# Minibinder variants against a bacterial metallo-beta-lactamase domain-containing protein

The target is a metallo-beta-lactamase domain-containing protein from bacteria.

Target sequence: MKKIVILLFTVLSVVACKKDAKQEQDVVEENKKVPLKLYMFDGGTVQVNMLGIFAQDDAYKDQSKTFADAIYLIQHPKGNILWDAGLSEDLIDQKPFTTSEGAFTVSRKAGIEEQLKSIGLTPKDIDYLALSHTHFDHSGSASKLTDATWIVQEEEYNYVTSEEQQTANKANYDAIKDLKNIKKINGDFDVFGDGSIVIVSTPGHTPGHQSLFVDLDMTGPLFLTGDLYHMEESRTHHRVPVFNHDVDQTLTSMEVFEKYAEQKGARVIIQHSQNDYNTLNPAPEPNL

Starting binder: MYDPDGEDQRLGFAERKALLRYSLKRVYEGGLREEAEELRAIPITPETILPLDKAARALLAKM

The two are predicted to dock like this:
């Protein structure tokens, strides 16, 4: 039961029980990590035509870049959580769509049901859905997962369901409106109570933006950024997009995120980075 | 119904306003300053944002 400090060089020594319980069985249990599997699915492709929008200054002026758009399924002994939902499934079998101002050209090849089937699952097998935030490239399959409990920051929920959003931004509302089992949280949340999967509040990109810590055994601990960072250069130089909800809040969240990553010894995965995407096994091969 | 030129926008209105303002800044910095200022004078509303996007893209294409 107890968790447990996990040390990389002392990987075999984890003590959850403060008093050790003075039992050999407690010592053995303290050294075990929770056996997780992470499957990475393809949520689509975001071609950024105007990379300059990803900084307040001219750092990315006149550049373009292709962003990955990953979906992550984490299987825990107590249940399955899907992290992000990709681009809208109505893009499947369509010509790539370019936004009206020209900044993004988006496409998606496969829906969540097909990709879950490749690992023997259906949407009904997803116990929890969590979105890093509710932008259209992260909520695309949410309406297919209505049996799941949606874990969402209260600030994000209030943002996306506000009357202003329902009238001025109906597509974002429609992506999540059919989710019926809603768990609103405020701040960090240990999903299964054992420290293996922890939502970390990182607001600023959107009002209730969040990031995900996943304590994989063989791969090592990962920290999935959401859109706290879009590129490694932005992480290195603390660059904030011109369209973020709150620049100063984003900068504060970067500090929180980096401190947490250091404390956990976690590898940072920038979800839109094709380089980081390519460091993980795509489904149906798990990351252990 | 698919509408490649229409109202099928995936971005939120606040984000769309920020992106339009960026485009107009680029138009201004690229030397089409009078044109950028003319577009900046138009209030950004749900009714004006698509025409403004089109106008800004047309000016960017000249640069």
């Amino acid at each position: 039961m107890k968790k447990i400090v996990i040390l990389l060089f002392t990987v075999l020594s984890v003590v959850a029980c403060k008093k050790d319980a003075k039992q050999e069985q407690d010592v053995v249990e303290e050294n075990k990590k929770v056996p997780l599997k992470l499957y990475m699915f393809d949520g689509g492709t975001v071609q950024v035509n105007m990379l300059g929008i990803f900084a307040q200054d001219d750092a990315y002026k006149d550049q373009s870049k292709t962003f990955a758009d990953a979906i992550y399924l984490i299987q825990h002994p107590k249940g399955n959580i899907l992290w992000d939902a990709g681009l809208s499934e109505d893009l499947i079998d369509q010509k790539p769509f370019t936004t009206s101002e020209g900044a993004f050209t988006v496409s998606r090849k496969a829906g969540i049901e097909e990709q879950l089937k490749s690992i023997g699952l259906t949407p009904k097998d997803i116990d929890y859905l969590a979105l890093s935030h509710t932008h259209f490239d992260h909520s695309g399959s949410a309406s297919k997962l209505t049996d799941a409990t949606w874990i969402v920051q209260e600030e994000e929920y209030n943002y996306v369901t506000s009357e202003e959003q329902q009238t001025a931004n109906k597509a974002n509302y429609d992506a999540i409106k059919d989710l019926k089992n809603i768990k609103k949280i405020n701040g960090d949340f240990d999903v299964f109570g054992d420290g293996s999967i922890v939502i970390v509040s990182t607001p600023g990109h959107t009002p209730g933006h969040q990031s995900l810590f996943v304590d994989l055994d063989m791969t090592g601990p990962l920290f999935l950024t959401g859109d706290l960072y879009h590129m490694e250069e932005s992480r290195t130089h603390h660059r904030v997009p011109v369209f973020n909800h709150d620049v100063d809040q984003t900068l504060t969240s970067m500090e929180v995120f980096e401190k947490y990553a250091e404390q956990k010894g976690a590898r940072v995965i920038i979800q839109h980075s094709q380089n980081d995407y390519n460091t993980l096994n795509p489904a149906p091969e798990p990351n252990l | 119904m698919y509408d490649p030129d229409g109202e099928d926008q995936r971005l939120g209105f606040a984000e769309r306003k920020a992106l339009l303002r960026y485009s107009l800044k680029r138009v201004y910095e690229g030397g089409l300053r009078e044109e950028a200022e003319e577009l900046r004078a138009i209030p950004i509303t749900p009714e004006t944002i698509l025409p403004l996007d089109k106008a800004a893209r047309a000016l960017l294409a000249k640069m």

All structures and outcomes here come from computational prediction and scoring, not from laboratory measurement.

## 1. Y22M

Y22M, in the binder's first helix, is predicted to bind far worse than the starting design. Tyr22 lies against target Met50, Gly52 and Ile53, whereas the methionine mutant cannot be placed on the target with confidence. A flat ring probably covers the exposed backbone at this glycine better than a flexible chain can. The start remains the working design.

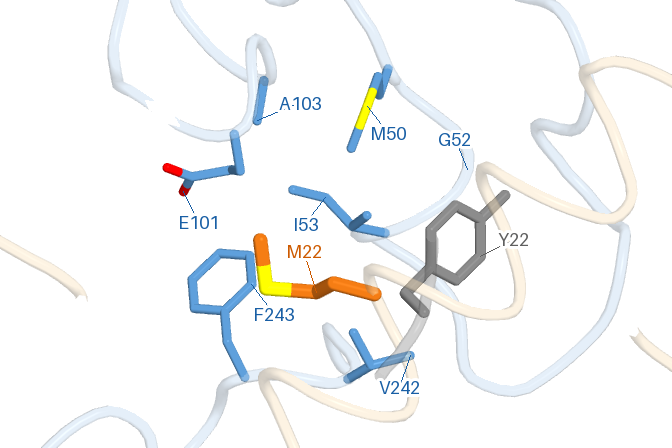
Y22M near target Met50, Gly52 and Ile53, with the old side chain gray, the new one orange and target residues blue. Each close-up shows one of several predicted models, with close polar atoms joined by dashes; the text goes by what most predictions agree on, which may be fewer bonds.

## 2. A18I

A18I, one turn earlier in the helix, gives a much poorer predicted binder. Ala18 sits against target Phe243, and with isoleucine no reliable binding arrangement emerges. The helix may approach too closely here to admit a branched side chain, so Ala18 stays.

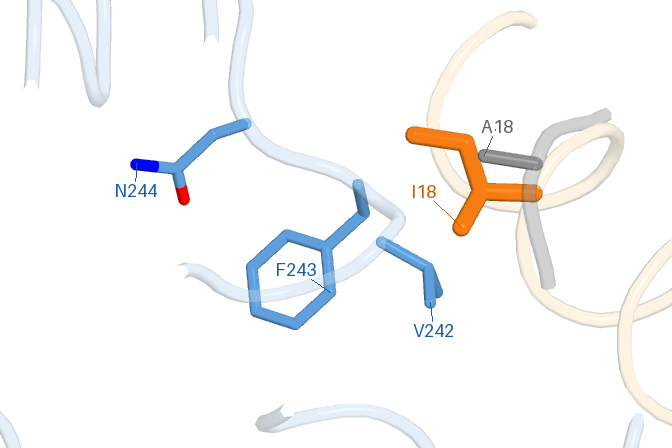
A18I laid onto the earlier design's pose, beside target Val242, Phe243 and Asn244.

## 3. R10P

R10P, in the binder's N-terminal loop, is far superior by the score. Arg10 forms a salt bridge with target Asp90 and contacts Phe97 and Phe136. Proline gives up the bridge, keeps both aromatic contacts and adds a backbone hydrogen bond to target Asn169. Binder Met1 now meets target Asp90, and binder Tyr2 settles against target Ser88 and Phe97. Proline restricts the backbone and may hold the loop in a shape that fits this surface. This mutant becomes the working design.

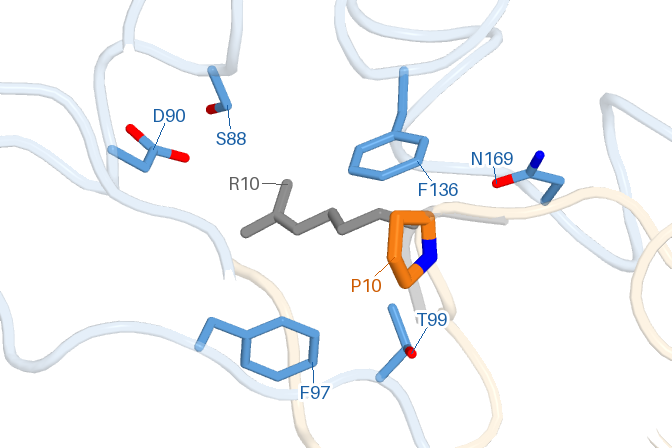
R10P among target Asp90, Phe97, Phe136 and Asn169.

## 4. F13L

F13L, near the start of the first helix, is predicted to bind about as well as the working design. Phe13 rests on target Glu164, while leucine only grazes Ala168. Binder Asp8 also loses its contacts with target Lys170 and Ala171. Neither the ring nor those loop contacts seem essential, but the change brings no gain and is not kept.

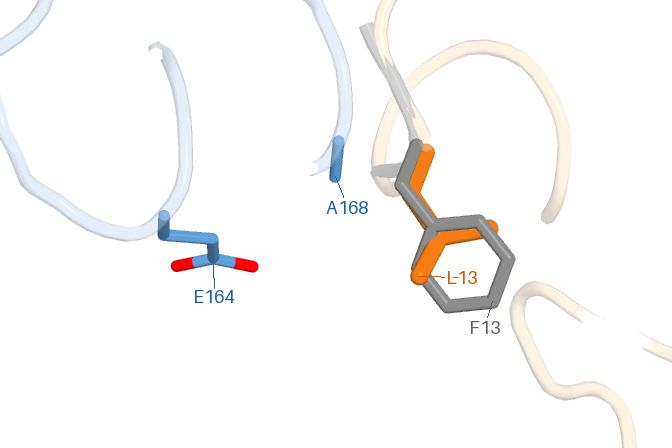
F13L with target Glu164 and Ala168.

## 5. Y22T

Y22T, in the first helix, is expected to reduce affinity sharply. Threonine touches target Val242 in place of the Met50, Gly52 and Ile53 patch covered by tyrosine, and binder Arg26 loses contact with target Lys61. The short side chain apparently cannot span the patch. Together with Y22M, this suggests a need for a broad ring, and Tyr22 is retained.

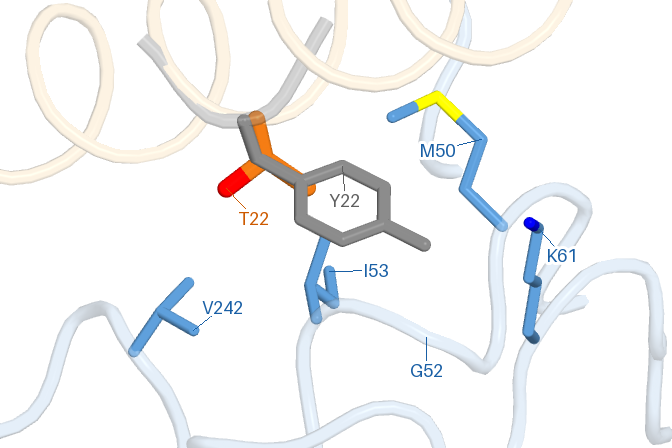
Y22T with target Met50, Gly52, Ile53, Lys61 and Val242.

## 6. L11Y

The loop change L11Y is inferior by the score and is set aside. Both leucine and tyrosine contact target Phe104 and Phe136. Binder Asp8 lets go of target Lys170, but that also happens without penalty in F13L, so the contacts do not explain the drop. A larger ring with a polar tip may fit less comfortably against the phenylalanines.

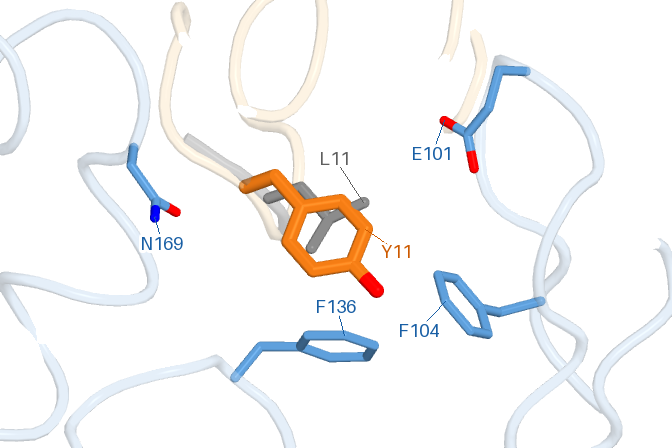
L11Y beside target Phe104 and Phe136.

## 7. A18W

In the first helix, A18W is predicted to be severely damaging. Alanine's close fit against target Phe243 gives way to a complex too uncertain to interpret. Isoleucine and tryptophan differ in shape but both exceed alanine in size, which points to a lack of room. The working design keeps Ala18.

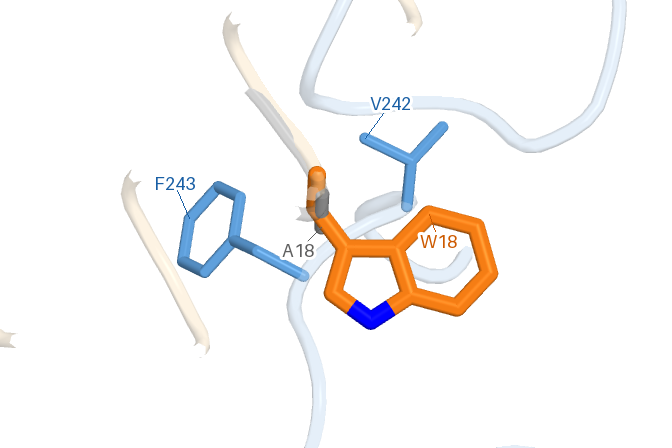
A18W next to target Val242 and Phe243.

## 8. E7D

E7D, in the N-terminal loop, leaves predicted binding essentially unchanged. Glutamate and the shorter aspartate each make only glancing contact with target Ala168, as expected for a peripheral position. The link from binder Asp8 to target Lys170 again disappears at no evident cost. Glu7 stays.

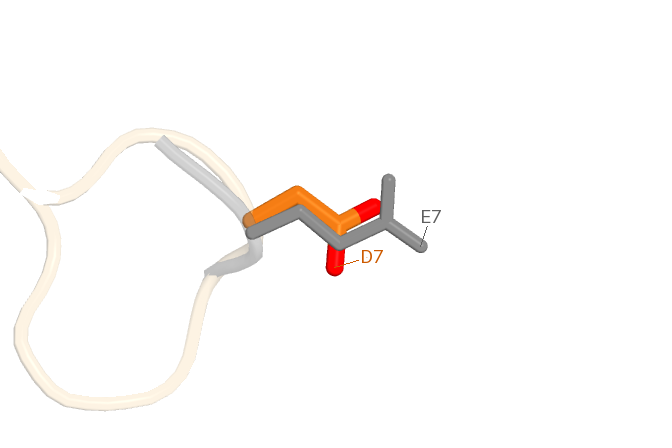
E7D, with no target residue near enough to be drawn.

## 9. R57M

R57M, in the binder's third helix, is predicted to be tolerated, with no advantage. Arginine donates a hydrogen bond to the backbone of target Ser100 and lies along Glu101 and Gly102. Methionine preserves only the packing, and binder Asp8 parts from target Lys170. The charge and hydrogen bond at position 57 appear dispensable, though the change is not carried forward.

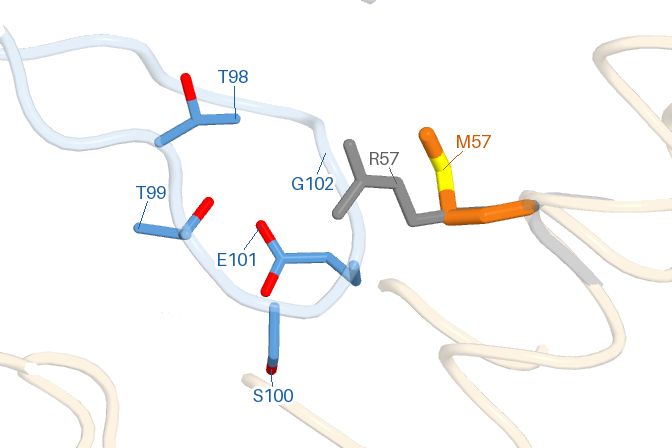
R57M along the target loop from Thr98 to Gly102.

## 10. D53L

With D53L, also in the third helix, the mutant is level with the working design by the score. Asp53 hydrogen-bonds to target Ser100 but sits near the like-charged Glu101. Leucine keeps only the packing against Glu101, while binder Arg16 and Arg57 gain hydrogen bonds to the backbone of target Ala168 and Thr99, respectively. These gains and the relief of repulsion may offset the lost bond. Asp53 remains.

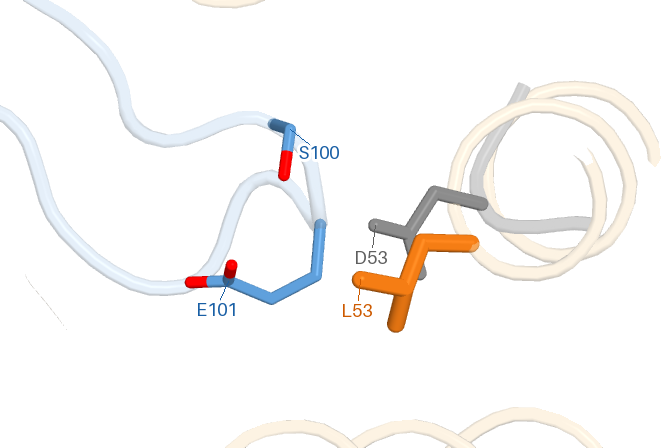
D53L beside target Ser100 and Glu101.

## 11. M1I

M1I, at the binder's N-terminus, is expected to have little effect on affinity. Either side chain rests against target Asp90, so this contact seems undemanding about shape. Binder Asp8 loses its hold on target Lys170 and Ala171, as in F13L. The change is not adopted.

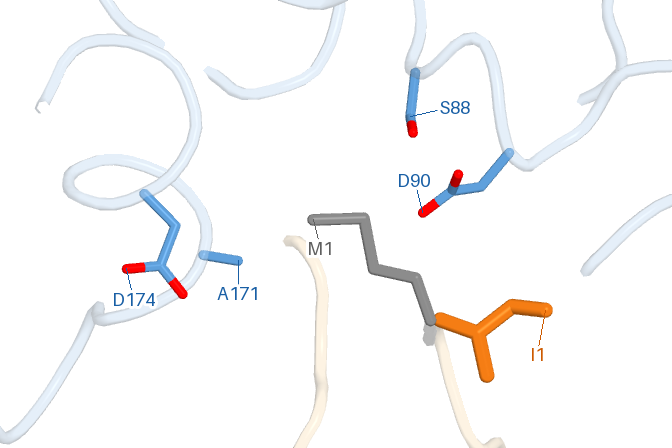
M1I with target Ser88, Asp90, Ala171 and Asp174.

## 12. R26Y

R26Y, late in the first helix, makes neither a better nor a poorer predicted binder. Arg26 forms a salt bridge with target Asp62 while lying against the positively charged Lys61. Tyrosine contacts both and hydrogen-bonds to Asp62. Removing an attraction and a repulsion together plausibly evens out, and Arg26 stays.

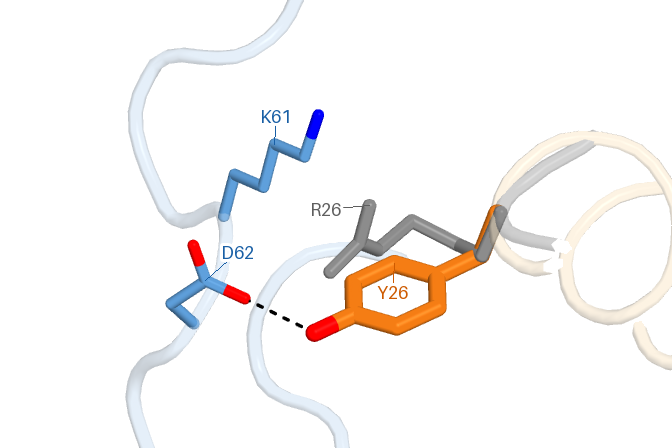
R26Y near target Lys61 and Asp62.

## 13. E15Q

The first-helix change E15Q is predicted to be neutral. Glu15 hydrogen-bonds to target His135 and Tyr159 and touches Phe243, whereas glutamine bonds to and rests on His135 alone. Elsewhere, binder Leu11 reaches target Thr99 and binder Asp8 leaves target Lys170. A negative charge appears unnecessary for pairing with the histidine. The working design retains Glu15.

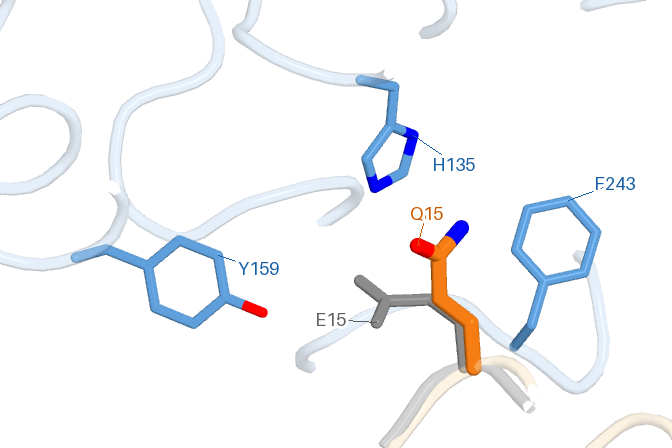
E15Q with target His135, Tyr159 and Phe243.

## 14. L19I

L19I, midway along the first helix, is predicted to bind better than the working design. Isoleucine keeps leucine's contacts with target Ile53, Glu101 and Phe243 and adds Ala103. The binder's loop also adjusts: Tyr2 trades target Ala171 for Leu91, Leu11 meets target Thr99, the Gly12 backbone hydrogen-bonds to target Asn169, and Asp8 releases target Lys170. Branching closer to the backbone may fill the site more snugly at the same volume, although the loop contacts could also contribute. The change is kept.

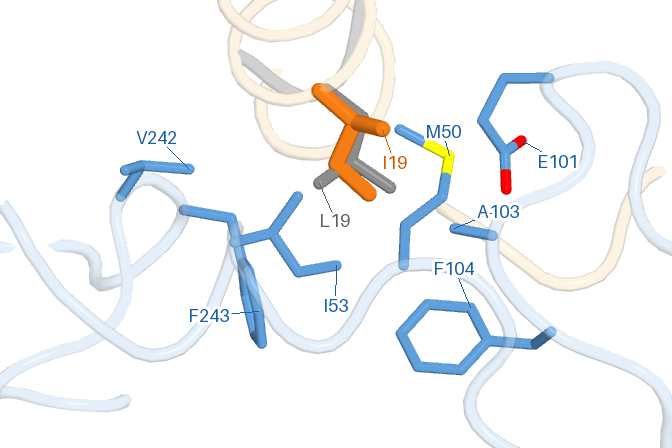
L19I among target Ile53, Glu101, Ala103 and Phe243.

## The final design and what the predictions favor

The best design overall carries R10P and L19I. It is far superior to the start by the score, and its interface is predicted with confidence.

Final binder: MYDPDGEDQPLGFAERKAILRYSLKRVYEGGLREEAEELRAIPITPETILPLDKAARALLAKM

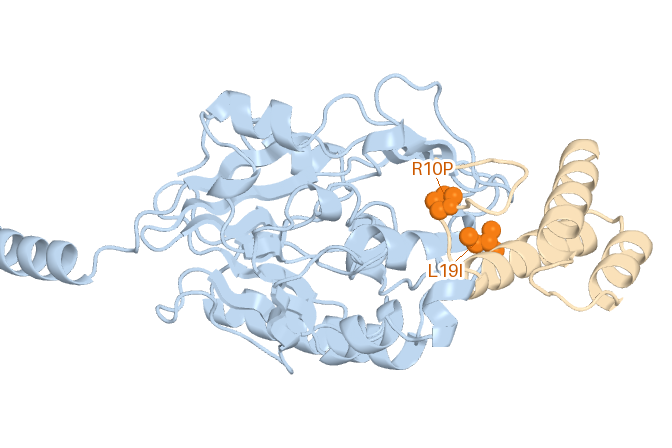
The whole final complex, with the target pale blue, the binder pale orange and the side chains changed by R10P and L19I as orange spheres.

The predictions favor a binder that fits closely against the target's nonpolar patches with both its first helix and its N-terminal loop. In the helix, that means a small Ala18 against target Phe243, a branched Ile19 among target Ile53, Ala103 and Phe243, and an aromatic Tyr22 across target Met50, Gly52 and Ile53. In the loop, it means a rigid Pro10 against target Phe97 and Phe136, followed by an aliphatic Leu11 against target Phe104 and Phe136.

Binder positions 1, 7, 13, 15, 26, 53 and 57 each tolerate the one alternative tried, even where a hydrogen bond or salt bridge is lost. The changes to avoid, according to the predictions, are added bulk at position 18, loss of the tyrosine ring at position 22 and, less severely, tyrosine in place of leucine at position 11.